Step-by-step replacements in an antibody Fv against a phage-related protein

The target is a phage-related protein from Aromatoleum aromaticum.

Target sequence: MAAGRDLTNYQTTLIIGQMKTLRFVGSSLDDLQDFPADARRAAGFELFAVQRGLMPTDFKPMLAVGPGAYEIRLHVLGEWRVIYVARFEDAVYVLHAFQKKTQKTPKQDIELAARRYKQIGDRT

Starting Fv, numbered sequentially along each chain: VH: QVQLVQSGPEVKKPGASVKVSCKASGYIFKLYFMSWVRQAPGQGLEWLGWILAYYGLTNYAQKFQGRVTMTTDTSTSTASMELRSLRSDDTAVYYCARQELGLNKELGVLLLMPMDPWGQGTLVTVSS VL: DIQMTQSPVSLSASVGDRVTITCRASQSVGLNLNWYQQKPGRAPKLLIYYASKLQTGGPSRFSGRGSETEFSLTISSLQPEDFATYYCQQNYNMAFTFGQGTKLEIK

The predicted pose of the binder on its target:
Amino acid sequence: MAAGRDLTNYQTTLIIGQMKTLRFVGSSLDDLQDFPADARRAAGFELFAVQRGLMPTDFKPMLAVGPGAYEIRLHVLGEWRVIYVARFEDAVYVLHAFQKKTQKTPKQDIELAARRYKQIGDRT
Amino acid sequence: QVQLVQSGPEVKKPGASVKVSCKASGYIFKLYFMSWVRQAPGQGLEWLGWILAYYGLTNYAQKFQGRVTMTTDTSTSTASMELRSLRSDDTAVYYCARQELGLNKELGVLLLMPMDPWGQGTLVTVSS
Amino acid sequence: DIQMTQSPVSLSASVGDRVTITCRASQSVGLNLNWYQQKPGRAPKLLIYYASKLQTGGPSRFSGRGSETEFSLTISSLQPEDFATYYCQQNYNMAFTFGQGTKLEIK
Repeated sequence: MAAGRDLTNYQTTLIIGQMKTLRFVGSSLDDLQDFPADARRAAGFELFAVQRGLMPTDFKPMLAVGPGAYEIRLHVLGEWRVIYVARFEDAVYVLHAFQKKTQKTPKQDIELAARRYKQIGDRT
Repeated sequence: QVQLVQSGPEVKKPGASVKVSCKASGYIFKLYFMSWVRQAPGQGLEWLGWILAYYGLTNYAQKFQGRVTMTTDTSTSTASMELRSLRSDDTAVYYCARQELGLNKELGVLLLMPMDPWGQGTLVTVSS
Repeated sequence: DIQMTQSPVSLSASVGDRVTITCRASQSVGLNLNWYQQKPGRAPKLLIYYASKLQTGGPSRFSGRGSETEFSLTISSLQPEDFATYYCQQNYNMAFTFGQGTKLEIK
């Protein structure tokens, strides 16, 4: 996989056959599709980059969810979050998508993502 | 309203390079792909490649690999395509066209949506 | 590359006729097939996307059908303004290709 070694500006070239597929766990696709149009679009192109081995432009490691889990942080028409894991060779797994409405209860979202992460492990 | 306005016509000699620009307005430039398509006189449409403005990521048609470079300038919402080592059969109208990245519900995958809108085209003439 | 083959290359028809243009892909593209209309001296314009969906504002006399490798564009009652060249285009993968075009002339 050539991603991540040549990220300098406009010289990066993507080869279609080296892109990981996306897999959506549980209701994560429906939840992502419920984002406002511009937020959904921003999430999509961040996930497109992740499929090619790049990191999102704004992200946070999510150790409580599981090894290699990250949170994409979107700031378009509000605060939106997409939790994913890309360390598996077969796919990028989208675990959860949600609006950050308050600062108090990320635990519910973390716990949901962690349960979905475990579902991937049970399959291997 | 969404608009793509391209630079003016170019006349070049074989072996030279040409750079065509495309200025976008009416949408969030970095959240869309830009494709380049050409059409030689009396011929069909030929896709050259796309660029994702935000990351500067590109994908070029195999035929043009090594001769084409696509870039963007997000501060001016401008996409550019440079074609090098020009030949007479590179004479064509060159178009930029916007593409949205869409989620395909049925497949659960990301796909580039059709090209819409298109720029007005830029005639590039390569003659000795 | 996925090759797209259109037929016929050209055709002539009268106002009011029903015309059908076909497009064949060298491998399956599912429903990821679009149709563009191009009038002389103008940029192409999206007409049909996802095999059968009419672009917003497009005339209802245009319809698309097909899946996998076989697609068609039908104009149910040809109008004088439909004189144009029509292109199919696959967007199944990230390396797009067009058919060679079908030139429609009005008798």

All structures and all effects of sequence changes described here are inferred by computation, not measured.

Step 1. According to the prediction, the heavy-chain p.Leu31Gly + p.Tyr55His + p.Leu103Asn + p.Gly108Tyr variant binds the target far worse than the starting design, which remains the running best. In that design, Leu31 in CDR-H1 rests against target Arg41, Ala42 and Phe45. Tyr55 in CDR-H2 hydrogen-bonds to target Glu46 and touches Ala49 and Thr57. In CDR-H3, Leu103 meets target Leu29, Leu32, Gln33 and Arg40, while Gly108 only grazes target Leu29. The variant cannot be placed reliably, so its contacts are unknown. Stripping nonpolar surface from several loops at once is a plausible cause, but no single replacement can be blamed.

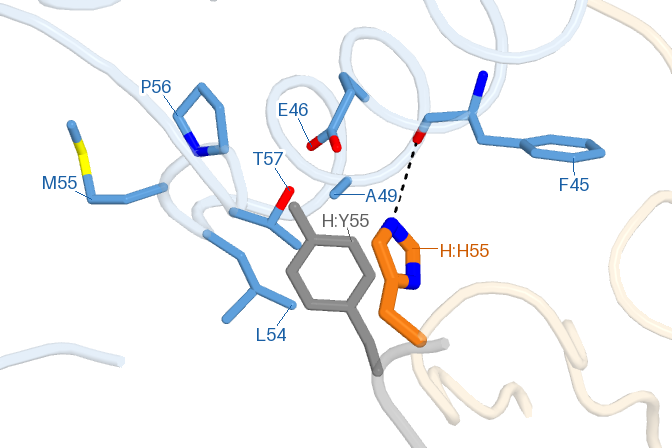
Heavy-chain p.Tyr55His near target Phe45, Glu46, Ala49 and Thr57, with the old side chain in gray, the new one in orange and target residues in blue. These views use one predicted model apiece and draw its polar contacts as dashes; the text goes by what most predictions agree on, which may be fewer bonds.

Step 2. The predicted binding verdict for heavy-chain p.Ile28Thr is an improvement, and the variant becomes the running best. Ile28 in CDR-H1 lies against target Asp38 but has nothing polar to offer a carboxylate. Threonine keeps the branched shape and adds a hydroxyl that hydrogen-bonds to Asp38, which probably explains the gain. The Fv also shifts: heavy-chain Leu31 reaches target Asp38, while heavy-chain Leu52, Tyr54 and Leu103 lose target Phe48, Thr57 and Arg40, respectively.

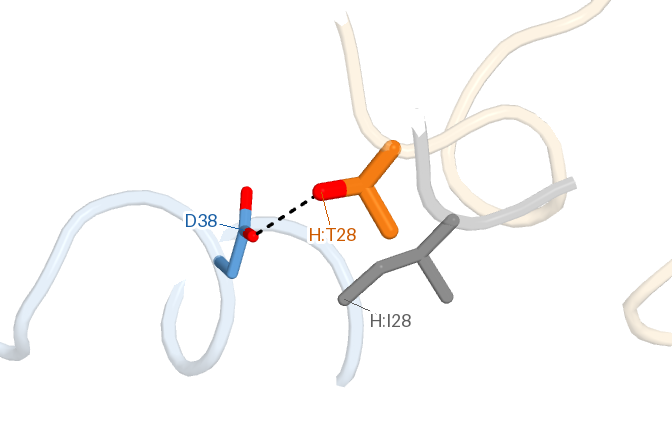
Heavy-chain p.Ile28Thr beside target Asp38.

Step 3. Heavy-chain p.Tyr32Phe + p.Leu107Ile + p.Gly108Met + p.Leu110Val is predicted to be highly unfavorable for binding and is dropped. Phe32 in CDR-H1 still leans on target Arg41 but lacks the hydroxyl that hydrogen-bonded to it. In CDR-H3, Leu110 spans target Leu22, Gly44, Leu47 and Phe48, whereas the shorter valine keeps only Phe48. Met108 merely brushes the target, and position 107 has no lasting contact either way. The pose moves, and heavy-chain Leu101 loses target Phe48. The missing hydrogen bond and the underfilled hydrophobic patch are both reasonable suspects.

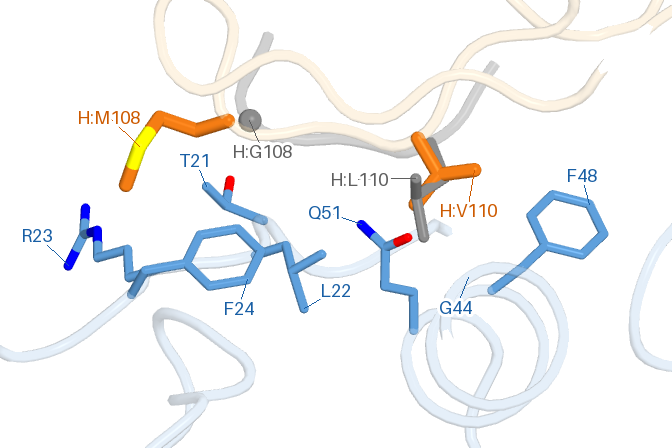
Heavy-chain p.Leu110Val + p.Gly108Met with target Thr21, Leu22, Gly44, Phe48 and Gln51.

Step 4. Engineered into the running best, heavy-chain p.Leu110Phe loosens predicted binding and is not kept. The ring retains leucine's contacts with target Leu22, Gly44 and Leu47 but loses Phe48. Both side chains are hydrophobic, so the difficulty may be how a large, flat ring fits the site in this version of the loop.

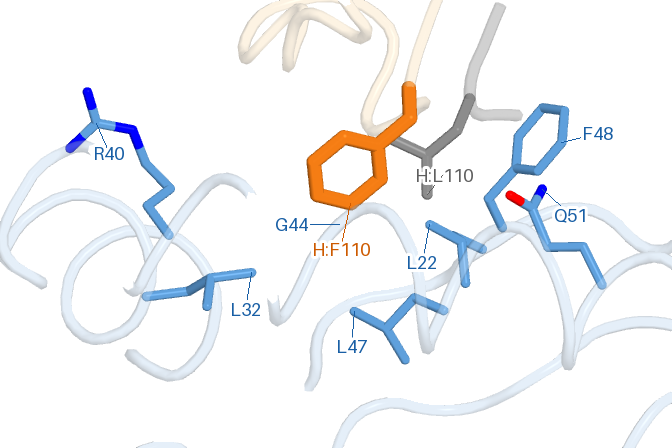
Heavy-chain p.Leu110Phe among target Leu22, Gly44, Leu47 and Phe48.

Step 5. The heavy-chain p.Pro114Lys variant is computed to bind less strongly than the running best and is set aside. Neither residue at this CDR-H3 position is in steady contact with the target. The Fv nevertheless moves: heavy-chain Leu101 loses target Phe48, while heavy-chain Leu52 regains it and Leu103 regains target Arg40. Proline restricts the backbone, so it may help hold the long loop in shape, though the contacts do not establish this.

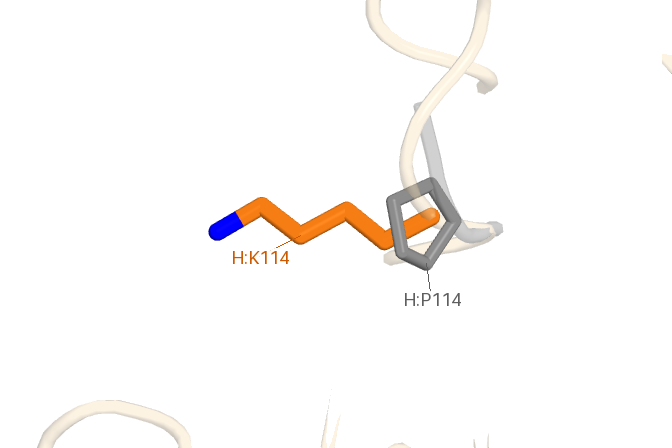
Heavy-chain p.Pro114Lys, with the old binder laid onto the new pose and no target residue close enough to draw.

Step 6. According to the prediction, heavy-chain p.Thr28Gln + p.Tyr54Gly + p.Leu103Arg binds far worse than the running best, so it is discarded. No trustworthy pose emerges, and only the old contacts offer clues. Thr28 hydrogen-bonds to target Asp38, Tyr54 in CDR-H2 covers target Phe45 and hydrogen-bonds to Glu46, and Leu103 now sits against target Phe24 and Leu29. Glutamine changes the reach of the polar group, glycine removes the ring altogether, and arginine brings charge to an oily surface. Any of these could contribute.

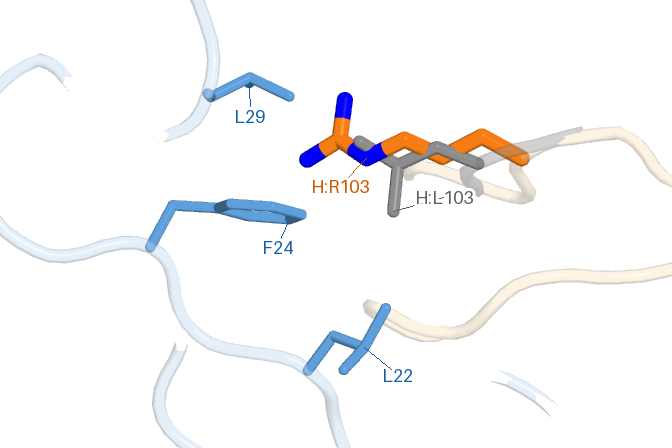
Heavy-chain p.Leu103Arg near target Leu22, Phe24 and Leu29.

Step 7. For light-chain p.Met94Leu, the computed binding verdict is roughly steady, and methionine stays. Despite a change in pose, both side chains at this CDR-L3 position contact target Ile16 and Phe48. They are similar in size and hydrophobicity, which fits the lack of a clear difference.

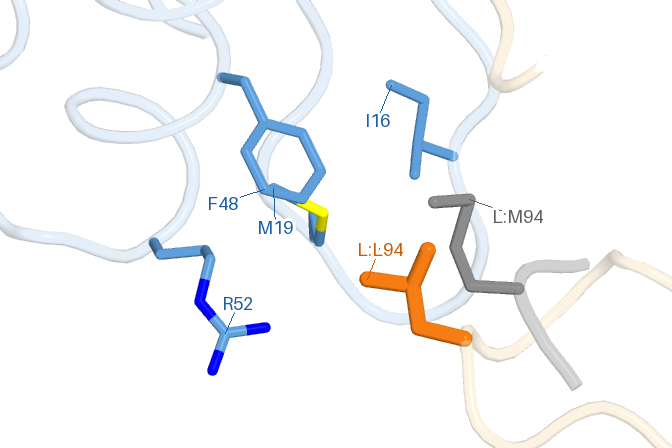
Light-chain p.Met94Leu with target Ile16, Met19, Phe48 and Arg52.

Step 8. Heavy-chain p.Tyr32Leu + p.Thr58His + p.Leu107Tyr + p.Leu111Tyr is modelled as unfavorable for binding and is not carried forward. Positions 58, 107 and 111 make no sustained target contact before or after. Leu32 gives up tyrosine's packing and hydrogen bond with target Arg41 and only skims target Phe45. As the Fv shifts, CDR-H1 also loses the hydrogen bond from Thr28 to target Asp38 and the contacts of Leu31 with target Asp38 and Arg41. CDR-H2 gains some packing, apparently not enough to compensate. Together with step 3, this suggests that Tyr32 helps anchor CDR-H1, although neither step isolates it.

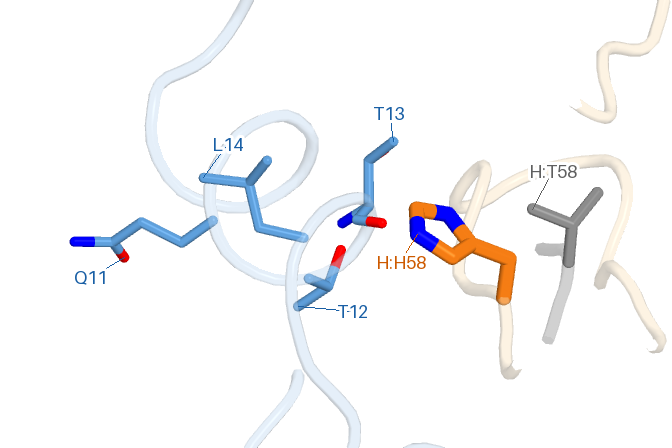
Heavy-chain p.Thr58His near target Gln11, Thr12, Thr13 and Leu14.

Step 9. Engineered into the running best, heavy-chain p.Leu103Tyr + p.Val109Leu + p.Leu112Pro greatly tightens predicted binding, and all three CDR-H3 replacements are carried forward. Leu103 offered only nonpolar contact with target Phe24 and Leu29. Tyr103 lies against target Leu22 and Phe24 and hydrogen-bonds to the Leu22 backbone, a good match for a strand that presents both oily side chains and polar backbone groups. Val109 hardly reached target Thr21, while the longer leucine settles against target Met19. Position 112 stays off the target, though proline might stiffen the loop. Heavy-chain Tyr55 also trades packing with target Glu46 and Thr57 for a hydrogen bond to the Phe45 backbone. The credit belongs to the set as a whole.

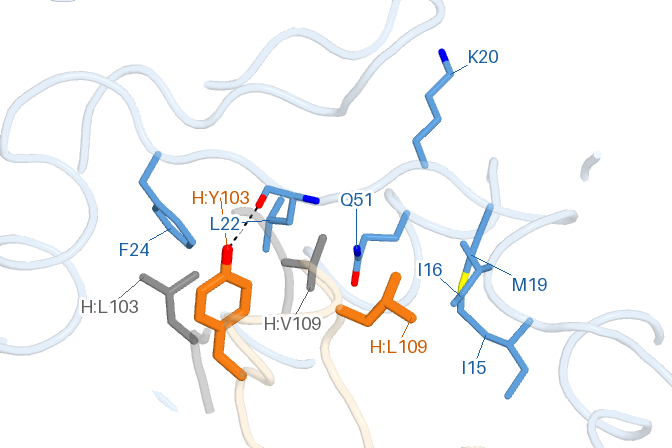
Heavy-chain p.Leu103Tyr + p.Val109Leu with target Met19, Leu22 and Phe24.

Step 10. Heavy-chain p.Leu110Phe, tried in this new loop, gives a variant expected to bind less strongly than the running best, so leucine stays. Both residues contact target Leu22, Gly44, Leu47 and Phe48, and both hydrogen-bond through their backbone to target Gln51. The contacts do not explain the decline, and they show that losing Phe48, as in step 4, cannot be the whole story.

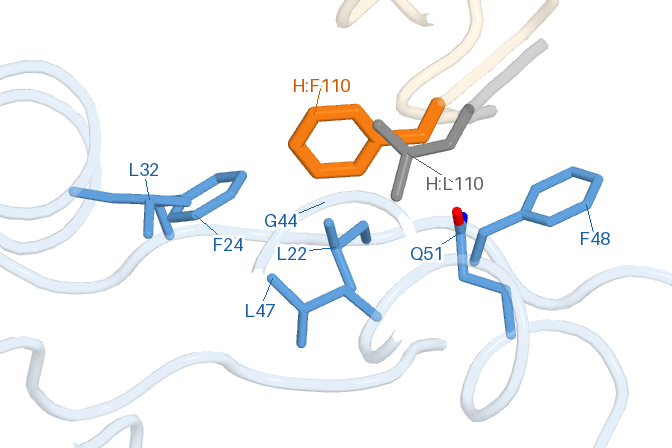
Heavy-chain p.Leu110Phe with target Leu22, Gly44, Leu47, Phe48 and Gln51.

Step 11. According to the prediction, the light-chain p.Met94Leu variant binds about as well as the running best, which is unchanged. Here methionine contacts target Phe48, whereas leucine only grazes target Ile16 and Arg52. Giving up that packing costs nothing evident, so this position probably carries little of the interface.

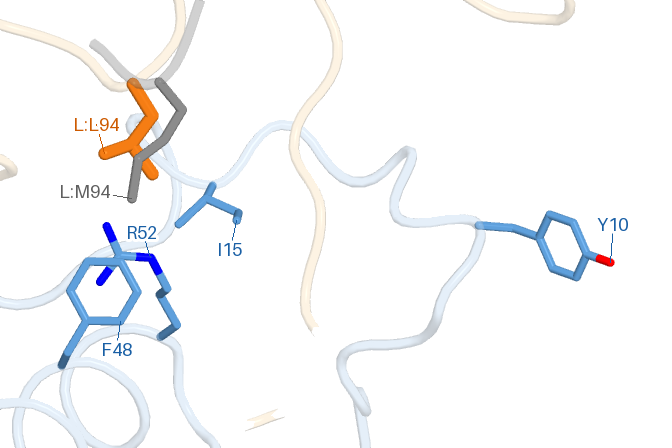
Light-chain p.Met94Leu near target Phe48 and Arg52.

Step 12. With heavy-chain p.Phe33Leu + p.Thr58Ile + p.Leu101Asp + p.Leu109Ile, the predicted binding verdict is much worse, and the set is dropped. The variant's placement is too uncertain to read contacts from. In the running best, Phe33 in CDR-H1 and Leu101 in CDR-H3 both press against target Phe45 and Phe48, and Leu101 also covers target Gly44. Leu109 meets target Met19, while Thr58 has no stable contact. Burying aspartate's charge against this hydrophobic helix face looks the likeliest problem, but losing the ring at 33 could matter too.

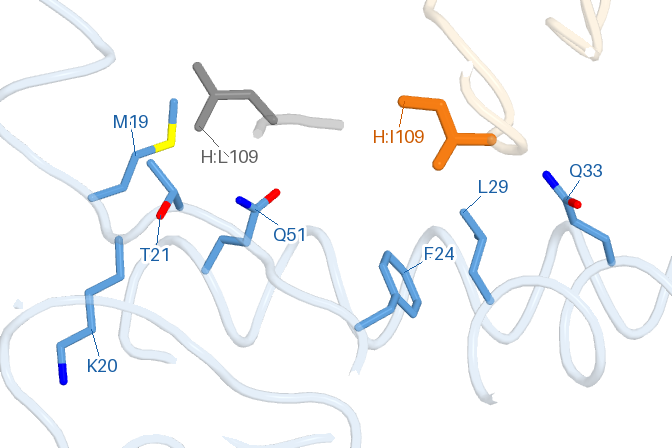
Heavy-chain p.Leu109Ile near target Met19, Lys20 and Thr21, with the variant laid onto the earlier design's pose.

Step 13. Heavy-chain p.Leu31Ile + p.Tyr54Phe + p.Tyr55Trp + p.Leu107Ile is computed to be strongly unfavorable for binding and is not kept. Tyr54 and Tyr55 both hydrogen-bond to target Glu46, and Tyr55 also bonds to the target Phe45 backbone. Phe54 and Trp55 stay against Phe45, and tryptophan reaches target Tyr10 and Thr57, but all those hydrogen bonds disappear. Ile31 keeps target Arg41 and exchanges Asp38 and Ala42 for Phe45, while position 107 remains marginal. New packing appears elsewhere, at target Leu14 and Phe48. The likely lesson is that extra nonpolar contact does not make up for the tyrosine hydroxyls, though the replacements are not separated.

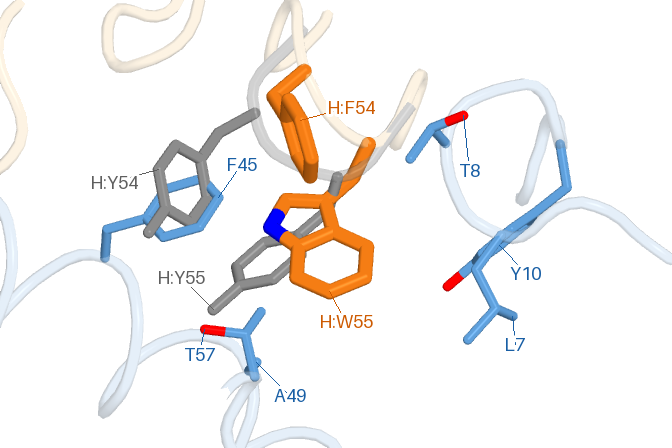
Heavy-chain p.Tyr55Trp + p.Tyr54Phe with target Tyr10, Phe45, Ala49 and Thr57, the old binder laid onto the new pose.

Step 14. Engineered into the running best, heavy-chain p.Leu101Phe sharply loosens modelled binding, and leucine is retained. Phenylalanine touches the same target residues, Gly44, Phe45 and Phe48. However, heavy-chain Phe33 loses target Phe48, and heavy-chain Tyr55 loses its hydrogen bond to the target Phe45 backbone. The bulkier ring probably crowds this spot and disturbs other parts of the interface. Being hydrophobic is apparently not sufficient here.

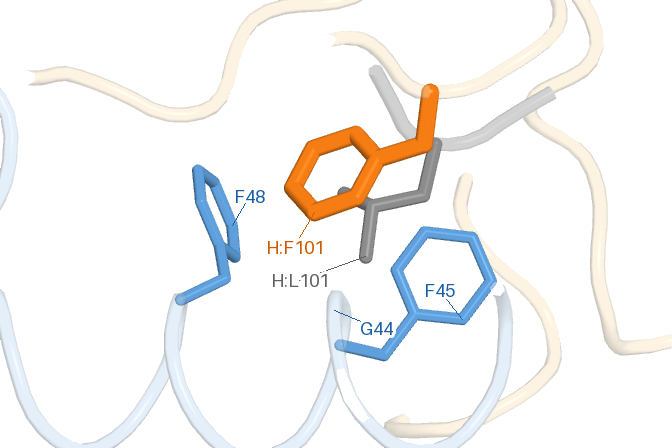
Heavy-chain p.Leu101Phe against target Gly44, Phe45 and Phe48.

Step 15. The heavy-chain p.Leu57Glu + p.Gly102Thr + p.Lys105Arg variant is predicted to bind about as strongly as the running best and is not adopted. None of the old residues holds a steady target contact. Glu57 in CDR-H2 forms a salt bridge with target Arg52. In CDR-H3, Thr102 stays clear of the target and Arg105 just brushes target Leu29. Heavy-chain Tyr55 and Leu109 pick up target Thr57 and Ile16, respectively. The salt bridge may gain little because both charges must shed water to form it, or the other replacements may offset it.

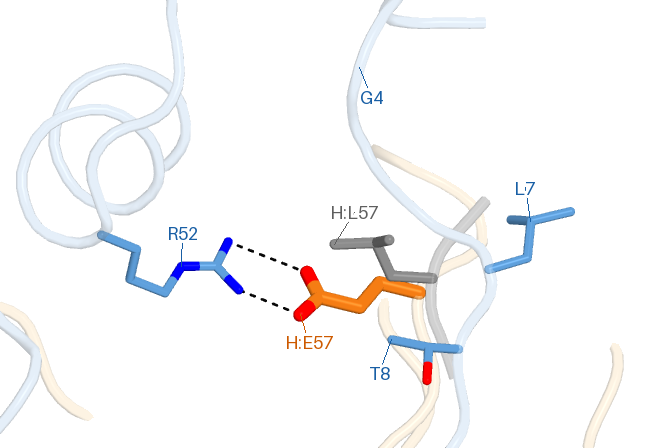
Heavy-chain p.Leu57Glu with target Leu7 and Arg52.

Step 16. According to the prediction, heavy-chain p.Leu57Glu + p.Gly108Tyr + p.Leu110Phe combined with light-chain p.Met94Leu binds better than the running best, and all four are kept. Glu57 again pairs with target Arg52 and also touches Leu7. Tyr108 preserves glycine's backbone hydrogen bond with target Leu22, loses the one to Gln51, and lays its ring against target Thr21 and Arg23. Phe110 retains leucine's contacts and adds target Phe24. Light-chain residue 94 moves from target Phe48 to Leu14. In the shifted pose, heavy-chain Trp50, Leu109 and Leu111 gain target Leu14, Gln51 and Ile16, respectively. Each replacement has appeared before without a predicted gain, and Phe110 alone was unfavorable twice. The new pose may accommodate that ring better, or the other replacements may outweigh its cost.

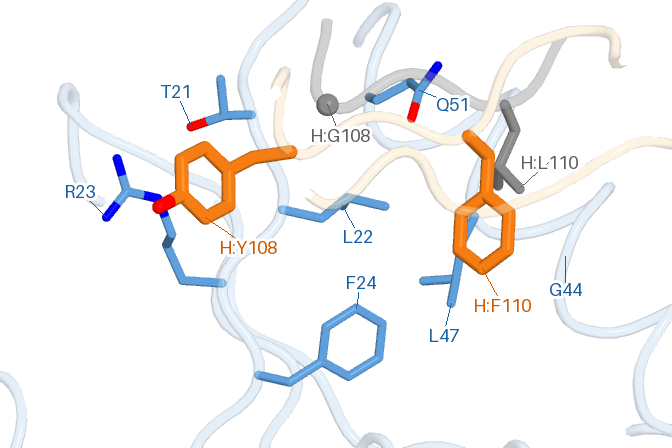
Heavy-chain p.Leu110Phe + p.Gly108Tyr with target Thr21, Leu22, Arg23, Phe24, Gly44, Leu47 and Gln51.

The step 16 design is the best overall. It combines the replacements from steps 2, 9 and 16, has a confidently modelled interface, and is predicted to bind far better than the start.

Final sequence: VH: QVQLVQSGPEVKKPGASVKVSCKASGYTFKLYFMSWVRQAPGQGLEWLGWILAYYGETNYAQKFQGRVTMTTDTSTSTASMELRSLRSDDTAVYYCARQELGYNKELYLFLPMPMDPWGQGTLVTVSS VL: DIQMTQSPVSLSASVGDRVTITCRASQSVGLNLNWYQQKPGRAPKLLIYYASKLQTGGPSRFSGRGSETEFSLTISSLQPEDFATYYCQQNYNLAFTFGQGTKLEIK

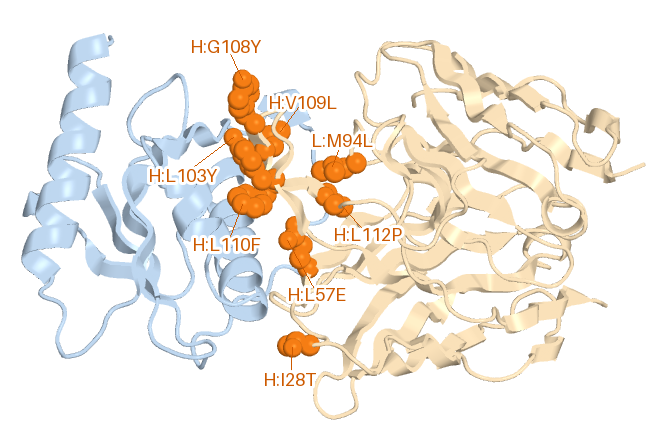
The whole final complex, with the target in pale blue, the binder in pale orange and side chains that differ from the start as orange spheres.

For this target, the predictions favor a heavy chain that covers the hydrophobic helix face at target Gly44, Phe45 and Phe48 and supplies polar partners around it. At the center, they favor heavy-chain Leu101, with Phe33 beside it. Along the helix, they favor hydroxyl-bearing heavy-chain residues: Thr28 for target Asp38, Tyr32 for target Arg41, and Tyr54 and Tyr55 for target Glu46. Of these hydroxyls, only Thr28 is tested alone.

At the target's Leu22 to Phe24 strand and the loop before it, the favored CDR-H3 combines nonpolar cover with hydrogen bonds to the backbone, through Tyr103, Tyr108 and Leu109. Heavy-chain position 110 appears to need a sizable hydrophobic side chain, with phenylalanine favored only as part of the final combination. Heavy-chain Glu57 complements target Arg52 but has no isolated benefit, and light-chain position 94 accepts methionine or leucine.

The predictions disfavor phenylalanine at heavy-chain 101 and lysine in place of heavy-chain Pro114. Less certainly, since the evidence comes from combined replacements, they argue against charge at heavy-chain 101 or 103, shrinking heavy-chain 31 or 110, and removing the tyrosine hydroxyls that face the helix.